# Substitutions in an antibody Fv against NrdH-redoxin

The Fv covers a mixed surface on NrdH-redoxin from Actinomycetes, built from helices, strands and a loop. At its center lie a phenylalanine, a tryptophan and an arginine, flanked by acidic and basic side chains.

Target: MTLIRKPGCHLCDDAGAVVERVCAEVGAAWEERDITQDEELHRTYWEQIPVVLVDGVQHTFWRVDPDRLRRALTG

Starting Fv: VH: EVKLHQSGAELVNPGASVKISCKAPGYLFTTSQTEWVKQRPGHGLEWIGEIYPQDGDTNYNEKFKDKATFTADTSSNTAYMQLSSLTSDDSAVYYCAKLQPIYWGQGTTVTVSS VL: DIELTQSPSSMYASLGERVTITCKASQDAYYLFNWFQQKPGKSPKTLIYHADKLADGVPSRFSGSGSGQDYSLIISSLEFEDMGIYYCLQFYSIPETFGGGTKLELK

In silico complex, binder last:
């Protein structure tokens, strides 16, 4: 699972807290990607951050529902 | 230009059900939620809820959870809202919308006859 | 739930006048906050997205500002075509909620 974010983003902090908790509960690995460090990520996602990818496929953006994420990671 | 196309106006009897469609271009349909909104004359706007067309998951406003049911058909790029057990309070204009990218449907007027 | 208190509920303004419409959120909505216009018999048209970004095709006399709980829509110089009803929307928290609307009429 990948969380696409930037520094200083309150919505990204909120999304990160949900992602961390859910991934810990189900035993899923996850990583962060910073759009300020990659021009292609910035061009693709800058209006939608935070973005959650599950197995490289966009799962959600802006808001992360913990139950929906849990279903995507276990289903 | 209208990017989200809704089904036409409905005149229905009390107690009936109605199903409203919202068709999007394929590149829009699965990449973002489809929102549903109610507008009554003299009242503001109310968010009914949303559907994630990719997996069919939904969020309902609690006020509408026993009134509205959302479905999505990815093969036709069409979202649906069914309204059940219609009363005069359900007479309204209903919109579908997307918040990313930002589009509104043209609206569907539902009139529940007395 | 995040309640949006929109002010004023209606107003009259003259052509060329600077118009400010405000919306106060009961909790932080951050940048997940839009403004849109609705003319009689028409579907809504989004003017400002993400609190302060001008939507495509919207005249530059429209602007948005705000953070946290206080948001404003500004029309720098009112034009005849700007009459209608204006709404704010937060979509940070479910349920998504709208302001009560501001009916803008020409004096």
């Amino acid at each position: 699972m990948t969380l696409i974010r930037k520094p200083g983003c309150h919505l990204c902090d909120d999304a990160g807290a949900v992602v961390e908790r859910v991934c810990a509960e189900v035993g899923a690995a996850w990583e962060e990607r910073d759009i300020t460090q990659d021009e292609e990520l910035h061009r693709t996602y800058w209006e939608q951050i935070p973005v959650v990818l599950v197995d490289g496929v966009q799962h959600t953006f802006w808001r992360v529902d913990p139950d929906r994420l849990r279903r995507a990671l276990t289903g | 230009e209208v990017k989200l196309h809704q089904s036409g106006a409905e005149l229905v009897n009390p107690g009936a059900s109605v199903k409203i469609s919202c068709k999007a271009p394929g590149y829009l349909f699965t990449t973002s939620q489809t929102e549903w909104v109610k507008q009554r004359p003299g009242h503001g706007l109310e968010w009914i809820g949303e559907i994630y067309p990719q997996d069919g998951d939904t969020n309902y406003n609690e006020k509408f959870k026993d009134k509205a049911t959302f479905t999505a058909d990815t093969s036709s790029n069409t979202a649906y809202m069914q309204l059940s057990s219609l009363t005069s309070d359900d007479s309204a204009v209903y919109y579908c919308a997307k918040l990313q990218p930002i589009y509104w449907g043209q609206g569907t007027t539902v009139t529940v006859s007395s | 739930d995040i309640e949006l208190t929109q002010s004023p509920s209606s107003m009259y303004a003259s052509l060329g006048e600077r118009v400010t419409i405000t919306c106060k959120a009961s909790q932080d909505a951050y940048y997940l906050f839009n403004w849109f216009q609705q003319k009689p018999g028409k579907s809504p048209k989004t003017l400002i997205y993400h609190a302060d970004k001008l939507a495509d095709g919207v005249p530059s006399r429209f602007s948005g500002s705000g953070s946290g709980q206080d948001y404003s829509l500004i029309i720098s110089s009112l034009e005849f075509e700007d009459m209608g009803i204006y709404y704010c929307l937060q979509f940070y928290s479910i349920p998504e909620t709208f302001g009560g609307g501001t009916k803008l009429e020409l004096k």

Numbering runs sequentially along each chain, not by an antibody scheme. Binder residues are marked VH or VL, and unmarked ones belong to the target. All structures and outcomes here come from computer prediction, and none has been measured. Each variant is compared with the template, the best design up to that point.

## VH Q100Y + VL F91L

This pair is predicted to boost binding and becomes the template. In CDR-H3, VH Y100 keeps the glutamine's contacts with Q48, F61 and W62, and adds packing and a hydrogen bond with E47. VL L91, like the phenylalanine, touches W62 and hydrogen-bonds through its backbone to R63. A tyrosine ring plausibly suits this aromatic patch, but neither substitution is tested alone.

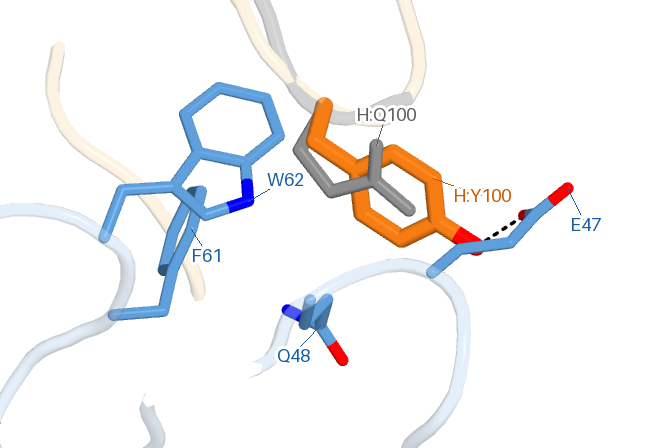
VH Q100Y beside E47, Q48, F61 and W62, with the old side chain gray, the new one orange and target residues blue. The close-ups each come from a single predicted structure, whose polar contacts are dashed; the text follows the consensus of the predictions, so the two can differ.

## VL Y92E

Glutamate at this CDR-L3 position is predicted to diminish binding. VL Y92 packs against L11 and hydrogen-bonds to D14 in the starting design, though in the template it only grazes D14 and R63. The variant has no reliable pose, so repulsion from D14 is just a possibility.

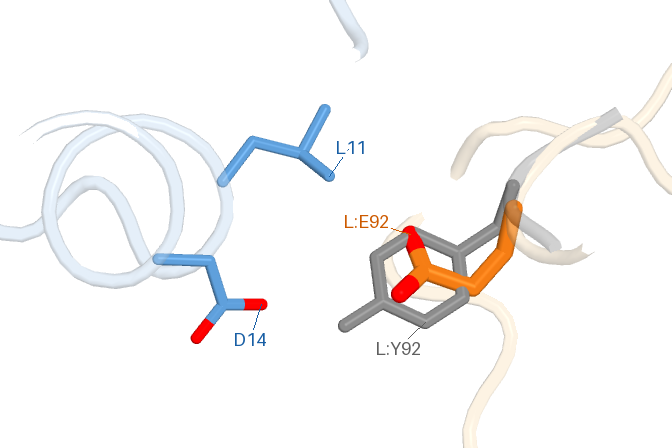
VL Y92E near L11 and D14, overlaid on the earlier design's pose.

## VL Y92N

Asparagine is also predicted to diminish binding, again without a dependable pose. Since it is neutral, charge cannot explain both results. The ring may matter more than its light contacts suggest, and the tyrosine stays.

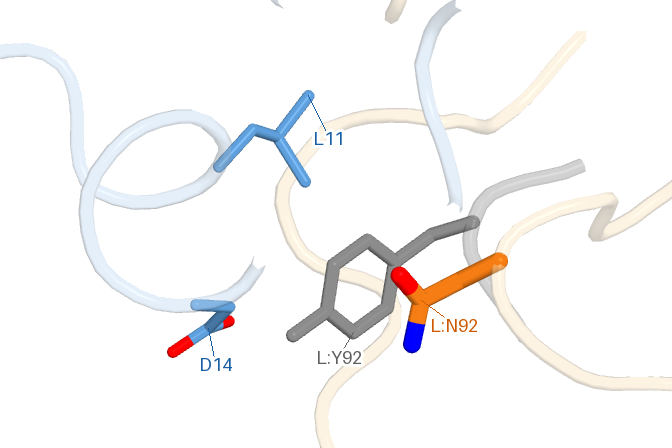
VL Y92N near L11 and D14.

## VH Q33H + VL Y30K

Together, these are predicted to diminish binding sharply. In the template, VH Q33 only brushes F61 and R63, and VL Y30 brushes L11. Those faint CDR1 contacts do not explain the drop, and the variant's placement is too uncertain to help. Neither is kept.

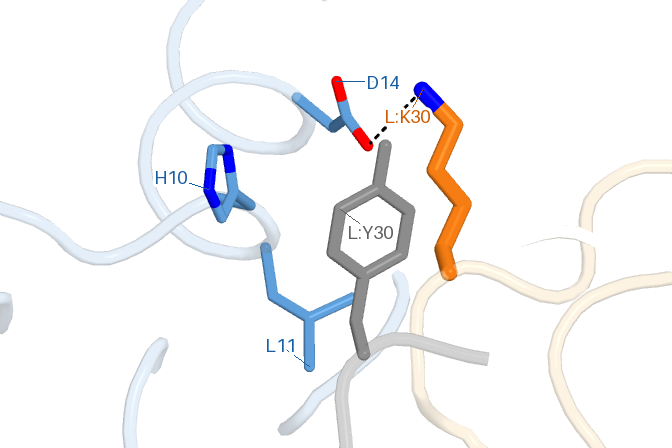
VL Y30K near H10, L11 and D14.

## VH S32Y

Tyrosine here is predicted to boost binding and joins the template. Both old and new residues lie against F61 from CDR-H1, but a ring probably covers that phenylalanine better than serine can. Elsewhere, VH Q54 gains a hydrogen bond to R68, VL Y30 gains one to H10, and VL Y31 meets L11.

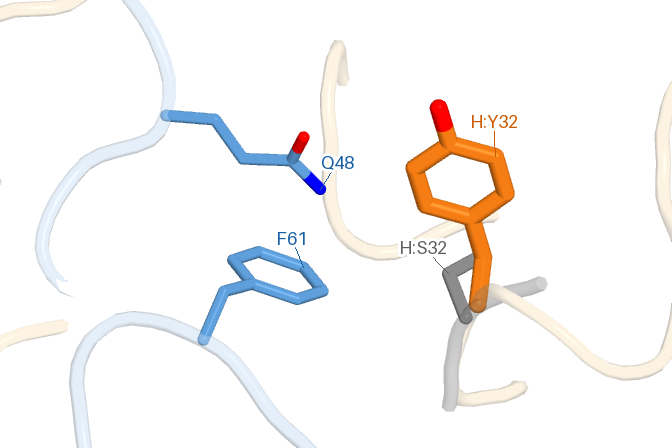
VH S32Y with Q48 and F61.

## VH D57Y

A predicted boost in binding carries this CDR-H2 substitution forward. The aspartate forms salt bridges with R68 and R71. Tyrosine gives those up, but lies against both arginines and D65, and hydrogen-bonds to D65. Arginine pairs well with aromatic faces, so broad contact may outweigh exposed charge pairs here.

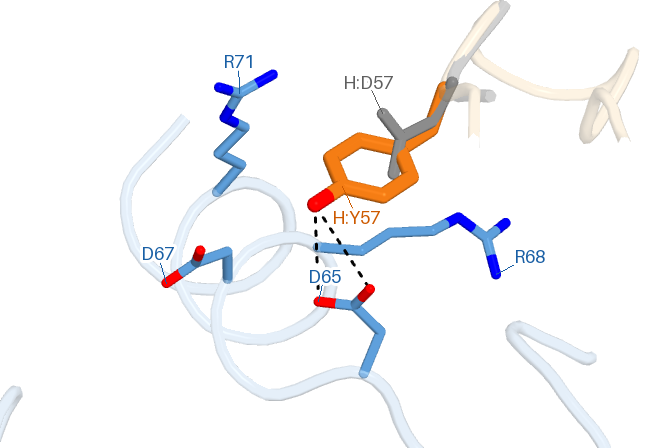
VH D57Y among D65, D67, R68 and R71.

## VH L99Y + VL K53R

The combination is predicted to boost binding, and both enter the template. VH Y99 retains the leucine's packing against F61 and W62 while adding contact and a hydrogen bond with R63. In CDR-L2, VL K53 hardly reaches W46 and E47, whereas arginine rests against E47 and hydrogen-bonds to its backbone. VH Y32 also picks up Q48. Either substitution could be responsible.

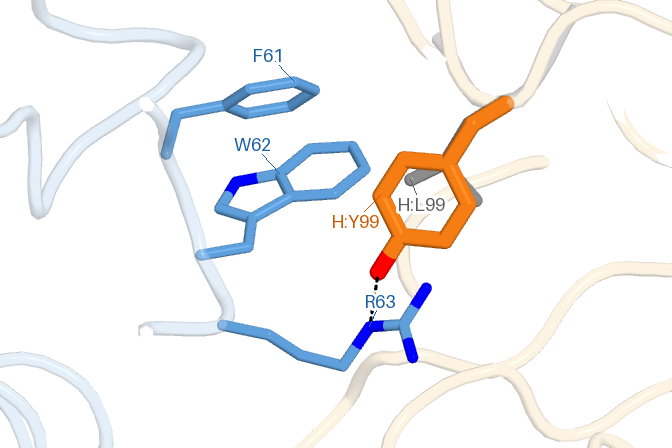
VH L99Y beside F61, W62 and R63.

## VH Y100W

Tryptophan is predicted to leave binding about the same, so the template keeps tyrosine. It still touches E47, Q48, F61 and W62 but lacks the hydrogen bond to E47. That suggests a large ring matters more here than the hydroxyl.

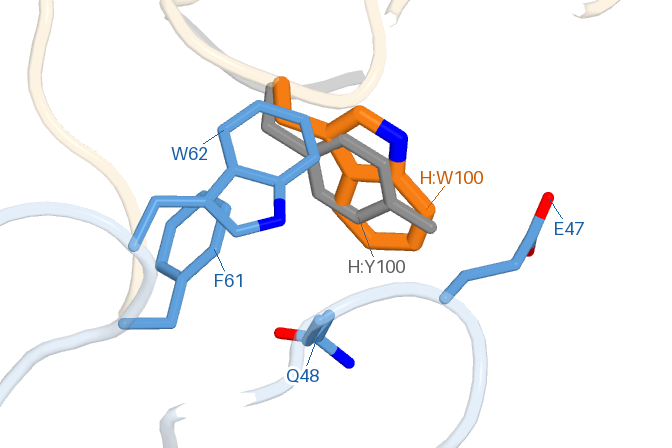
VH Y100W with E47, Q48, F61 and W62.

## VH Y52V

Shrinking this CDR-H2 residue is predicted to diminish binding. Valine still touches R68, but presumably covers less of it than tyrosine does. VH Y32 also loses its packing against Q48, and VL Y30 its hydrogen bond to H10. The template is unchanged.

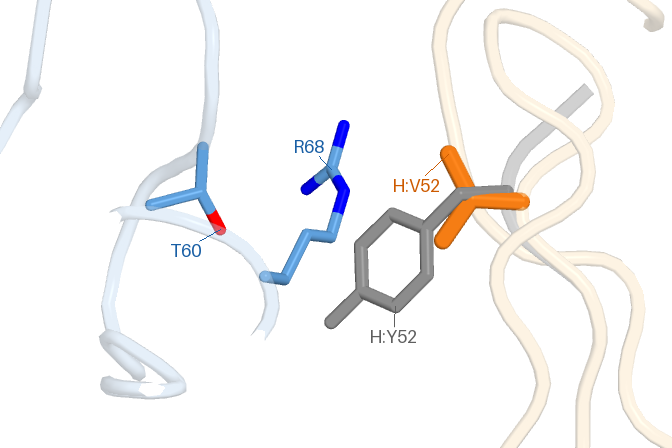
VH Y52V near T60 and R68.

## VH Y57R + VH N59T

These two are predicted to diminish binding greatly and are dropped. In the template, VH Y57 spans D65, D67, R68 and R71, while VH N59 only skims D65. The variant yields no trustworthy pose. An arginine facing two target arginines could be repelled, though the threonine may contribute too.

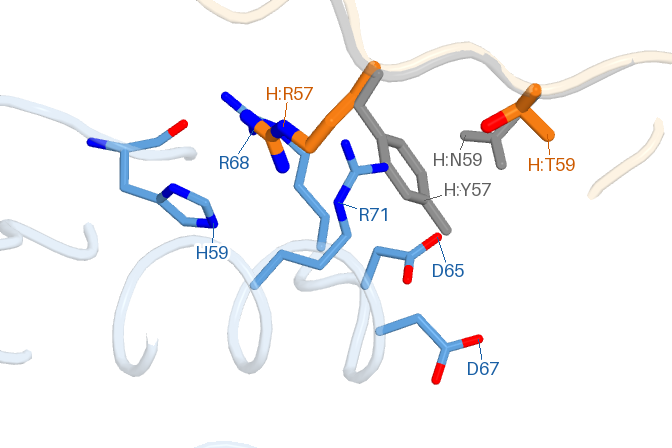
VH Y57R + VH N59T, overlaid on the earlier design's pose, near H59, D65, D67, R68 and R71.

## VL L32W + VL H50F

Binding is predicted to diminish steeply with this pair, which is set aside. VL W32 adds R63 to the leucine's contacts with L11 and W62, and VL F50 touches L11 where the histidine touches W62. Meanwhile VH Y57 loses its hydrogen bond to D65, and VH Y99 lets go of R63. The added bulk may push the Fv out of register.

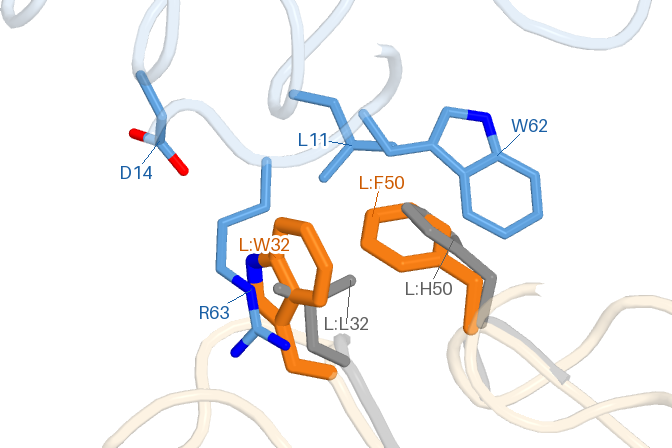
VL L32W + VL H50F near L11, D14, W62 and R63, with the old binder overlaid on the new pose.

## VL R53F

Predicted binding holds roughly steady, and arginine remains. Phenylalanine gives up the hydrogen bond to the E47 backbone but packs against both W46 and E47. The trade seems even, so a positive charge appears optional here.

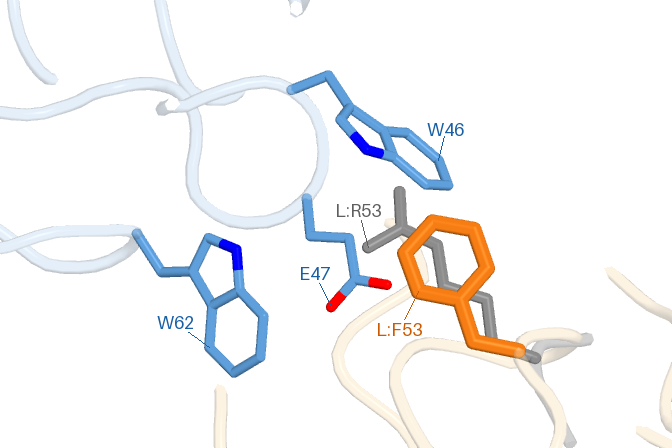
VL R53F with W46, E47 and W62.

## VH Y57D

Restoring aspartate is predicted to diminish binding. It touches R68 and forms a salt bridge with R71, but abandons D65 and D67. This fits the idea that coverage counts for more than charge pairing here, and tyrosine stays.

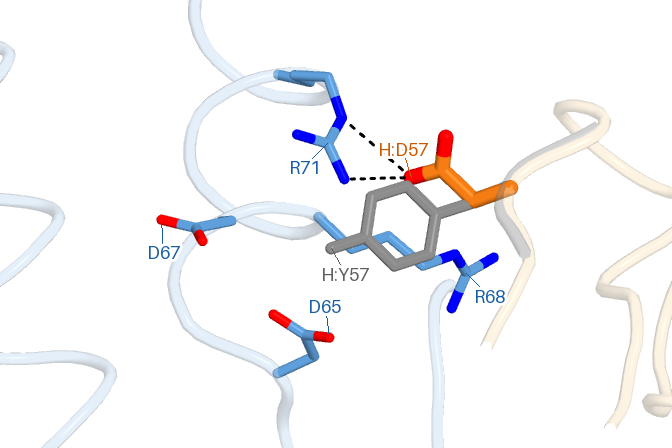
VH Y57D among D65, D67, R68 and R71.

## VH Y100V

Valine is predicted to diminish binding and is not adopted. It reaches F61 and W62 but loses the tyrosine's contacts with E47 and Q48, and neighboring VH Y99 loses W62 and R63. Given the tryptophan result, valine is probably too small.

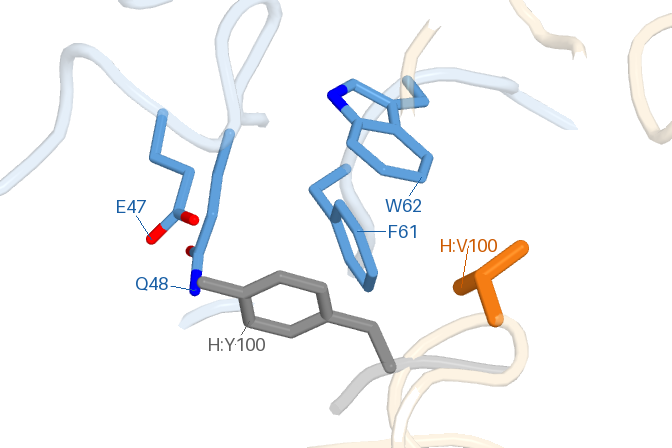
VH Y100V with E47, Q48, F61 and W62.

## VH Y57D + VL Y92D

The two aspartates are predicted to diminish binding severely, and both are discarded. VH D57 forms salt bridges with R68 and R71 but again loses D65 and D67. VL D92 only grazes L11 and R63, whereas the template's tyrosine now packs against L11 and hydrogen-bonds to D14. The drop exceeds that of VH Y57D alone, suggesting an added cost at VL 92.

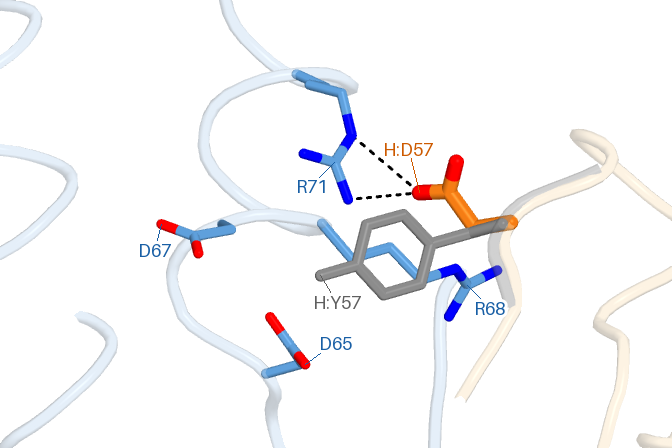
VH Y57D beside D65, D67, R68 and R71.

## VH P101L

This CDR-H3 substitution is predicted to boost binding and enters the template. Neither proline nor leucine makes steady contact with the target, so the effect is probably indirect, perhaps through a freer loop backbone. VH Y99 trades its W62 packing and R63 hydrogen bond for hydrogen bonds to E47 and Q48. VH Y100 now hydrogen-bonds to the backbone of F61 and R63, and VH N59 to D65.

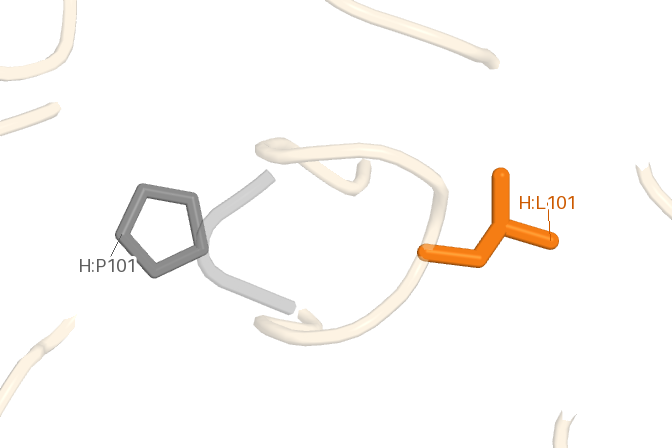
VH P101L, with the old binder overlaid on the new pose and no target residue close enough to draw.

## VH Y32D + VH Y100Q

Replacing both tyrosines is predicted to diminish binding, so the template stands. VH D32 still touches F61 but loses the hydrogen bond to Q48. VH Q100 keeps F61 and W62 but loses R63. Their effects cannot be separated, though both positions appear to prefer rings.

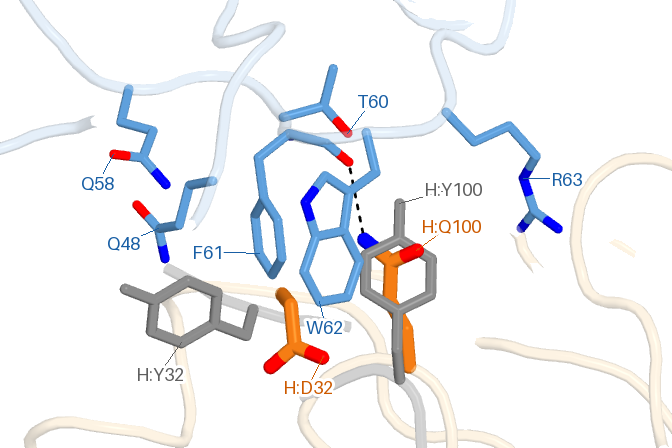
VH Y32D + VH Y100Q near Q48, Q58, T60, F61, W62 and R63.

## The best design

The best design carries VH S32Y + D57Y + L99Y + Q100Y + P101L and VL K53R + F91L. It is predicted to bind far better than the starting Fv, with a confidently modelled interface.

Final Fv: VH: EVKLHQSGAELVNPGASVKISCKAPGYLFTTYQTEWVKQRPGHGLEWIGEIYPQDGYTNYNEKFKDKATFTADTSSNTAYMQLSSLTSDDSAVYYCAKYYLIYWGQGTTVTVSS VL: DIELTQSPSSMYASLGERVTITCKASQDAYYLFNWFQQKPGKSPKTLIYHADRLADGVPSRFSGSGSGQDYSLIISSLEFEDMGIYYCLQLYSIPETFGGGTKLELK

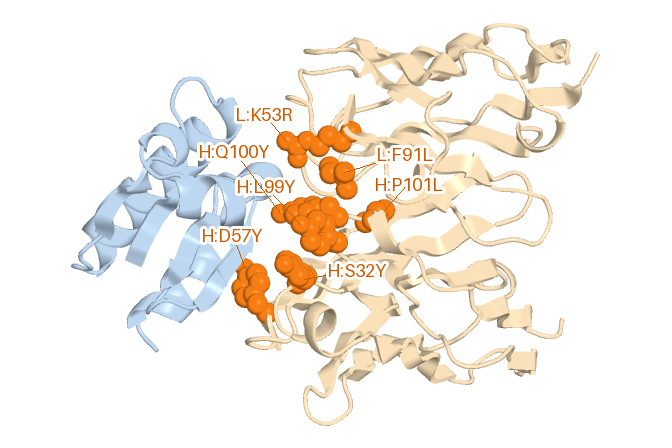
The whole final complex, with the target pale blue, the binder pale orange and side chains that differ from the start as orange spheres.

## What this target wants

The predictions favor large aromatics around F61, W62 and R63: tyrosine at VH 32, and tyrosine or tryptophan at VH 100. VH Y99 also covers F61, though it is tested only in a pair. Behind these contacts, leucine is preferred to proline at VH 101.

Around R68 and R71, they favor tyrosines at VH 52 and VH 57. Salt bridges from VH E50 and VL E96 to R63, and from VH D55 to R68, appear in both the starting and final designs but are untested. On the other flank, tyrosine at VL 92 suits L11 and D14, while arginine or phenylalanine at VL 53 serves near E47.

The predictions argue against valine at VH 52 or VH 100, aspartate at VH 57, and acids or asparagine at VL 92. They also strongly disfavor VH Q33H + VL Y30K, VH Y57R + VH N59T and VL L32W + VL H50F as pairs, the last a reminder that extra rings do not help everywhere.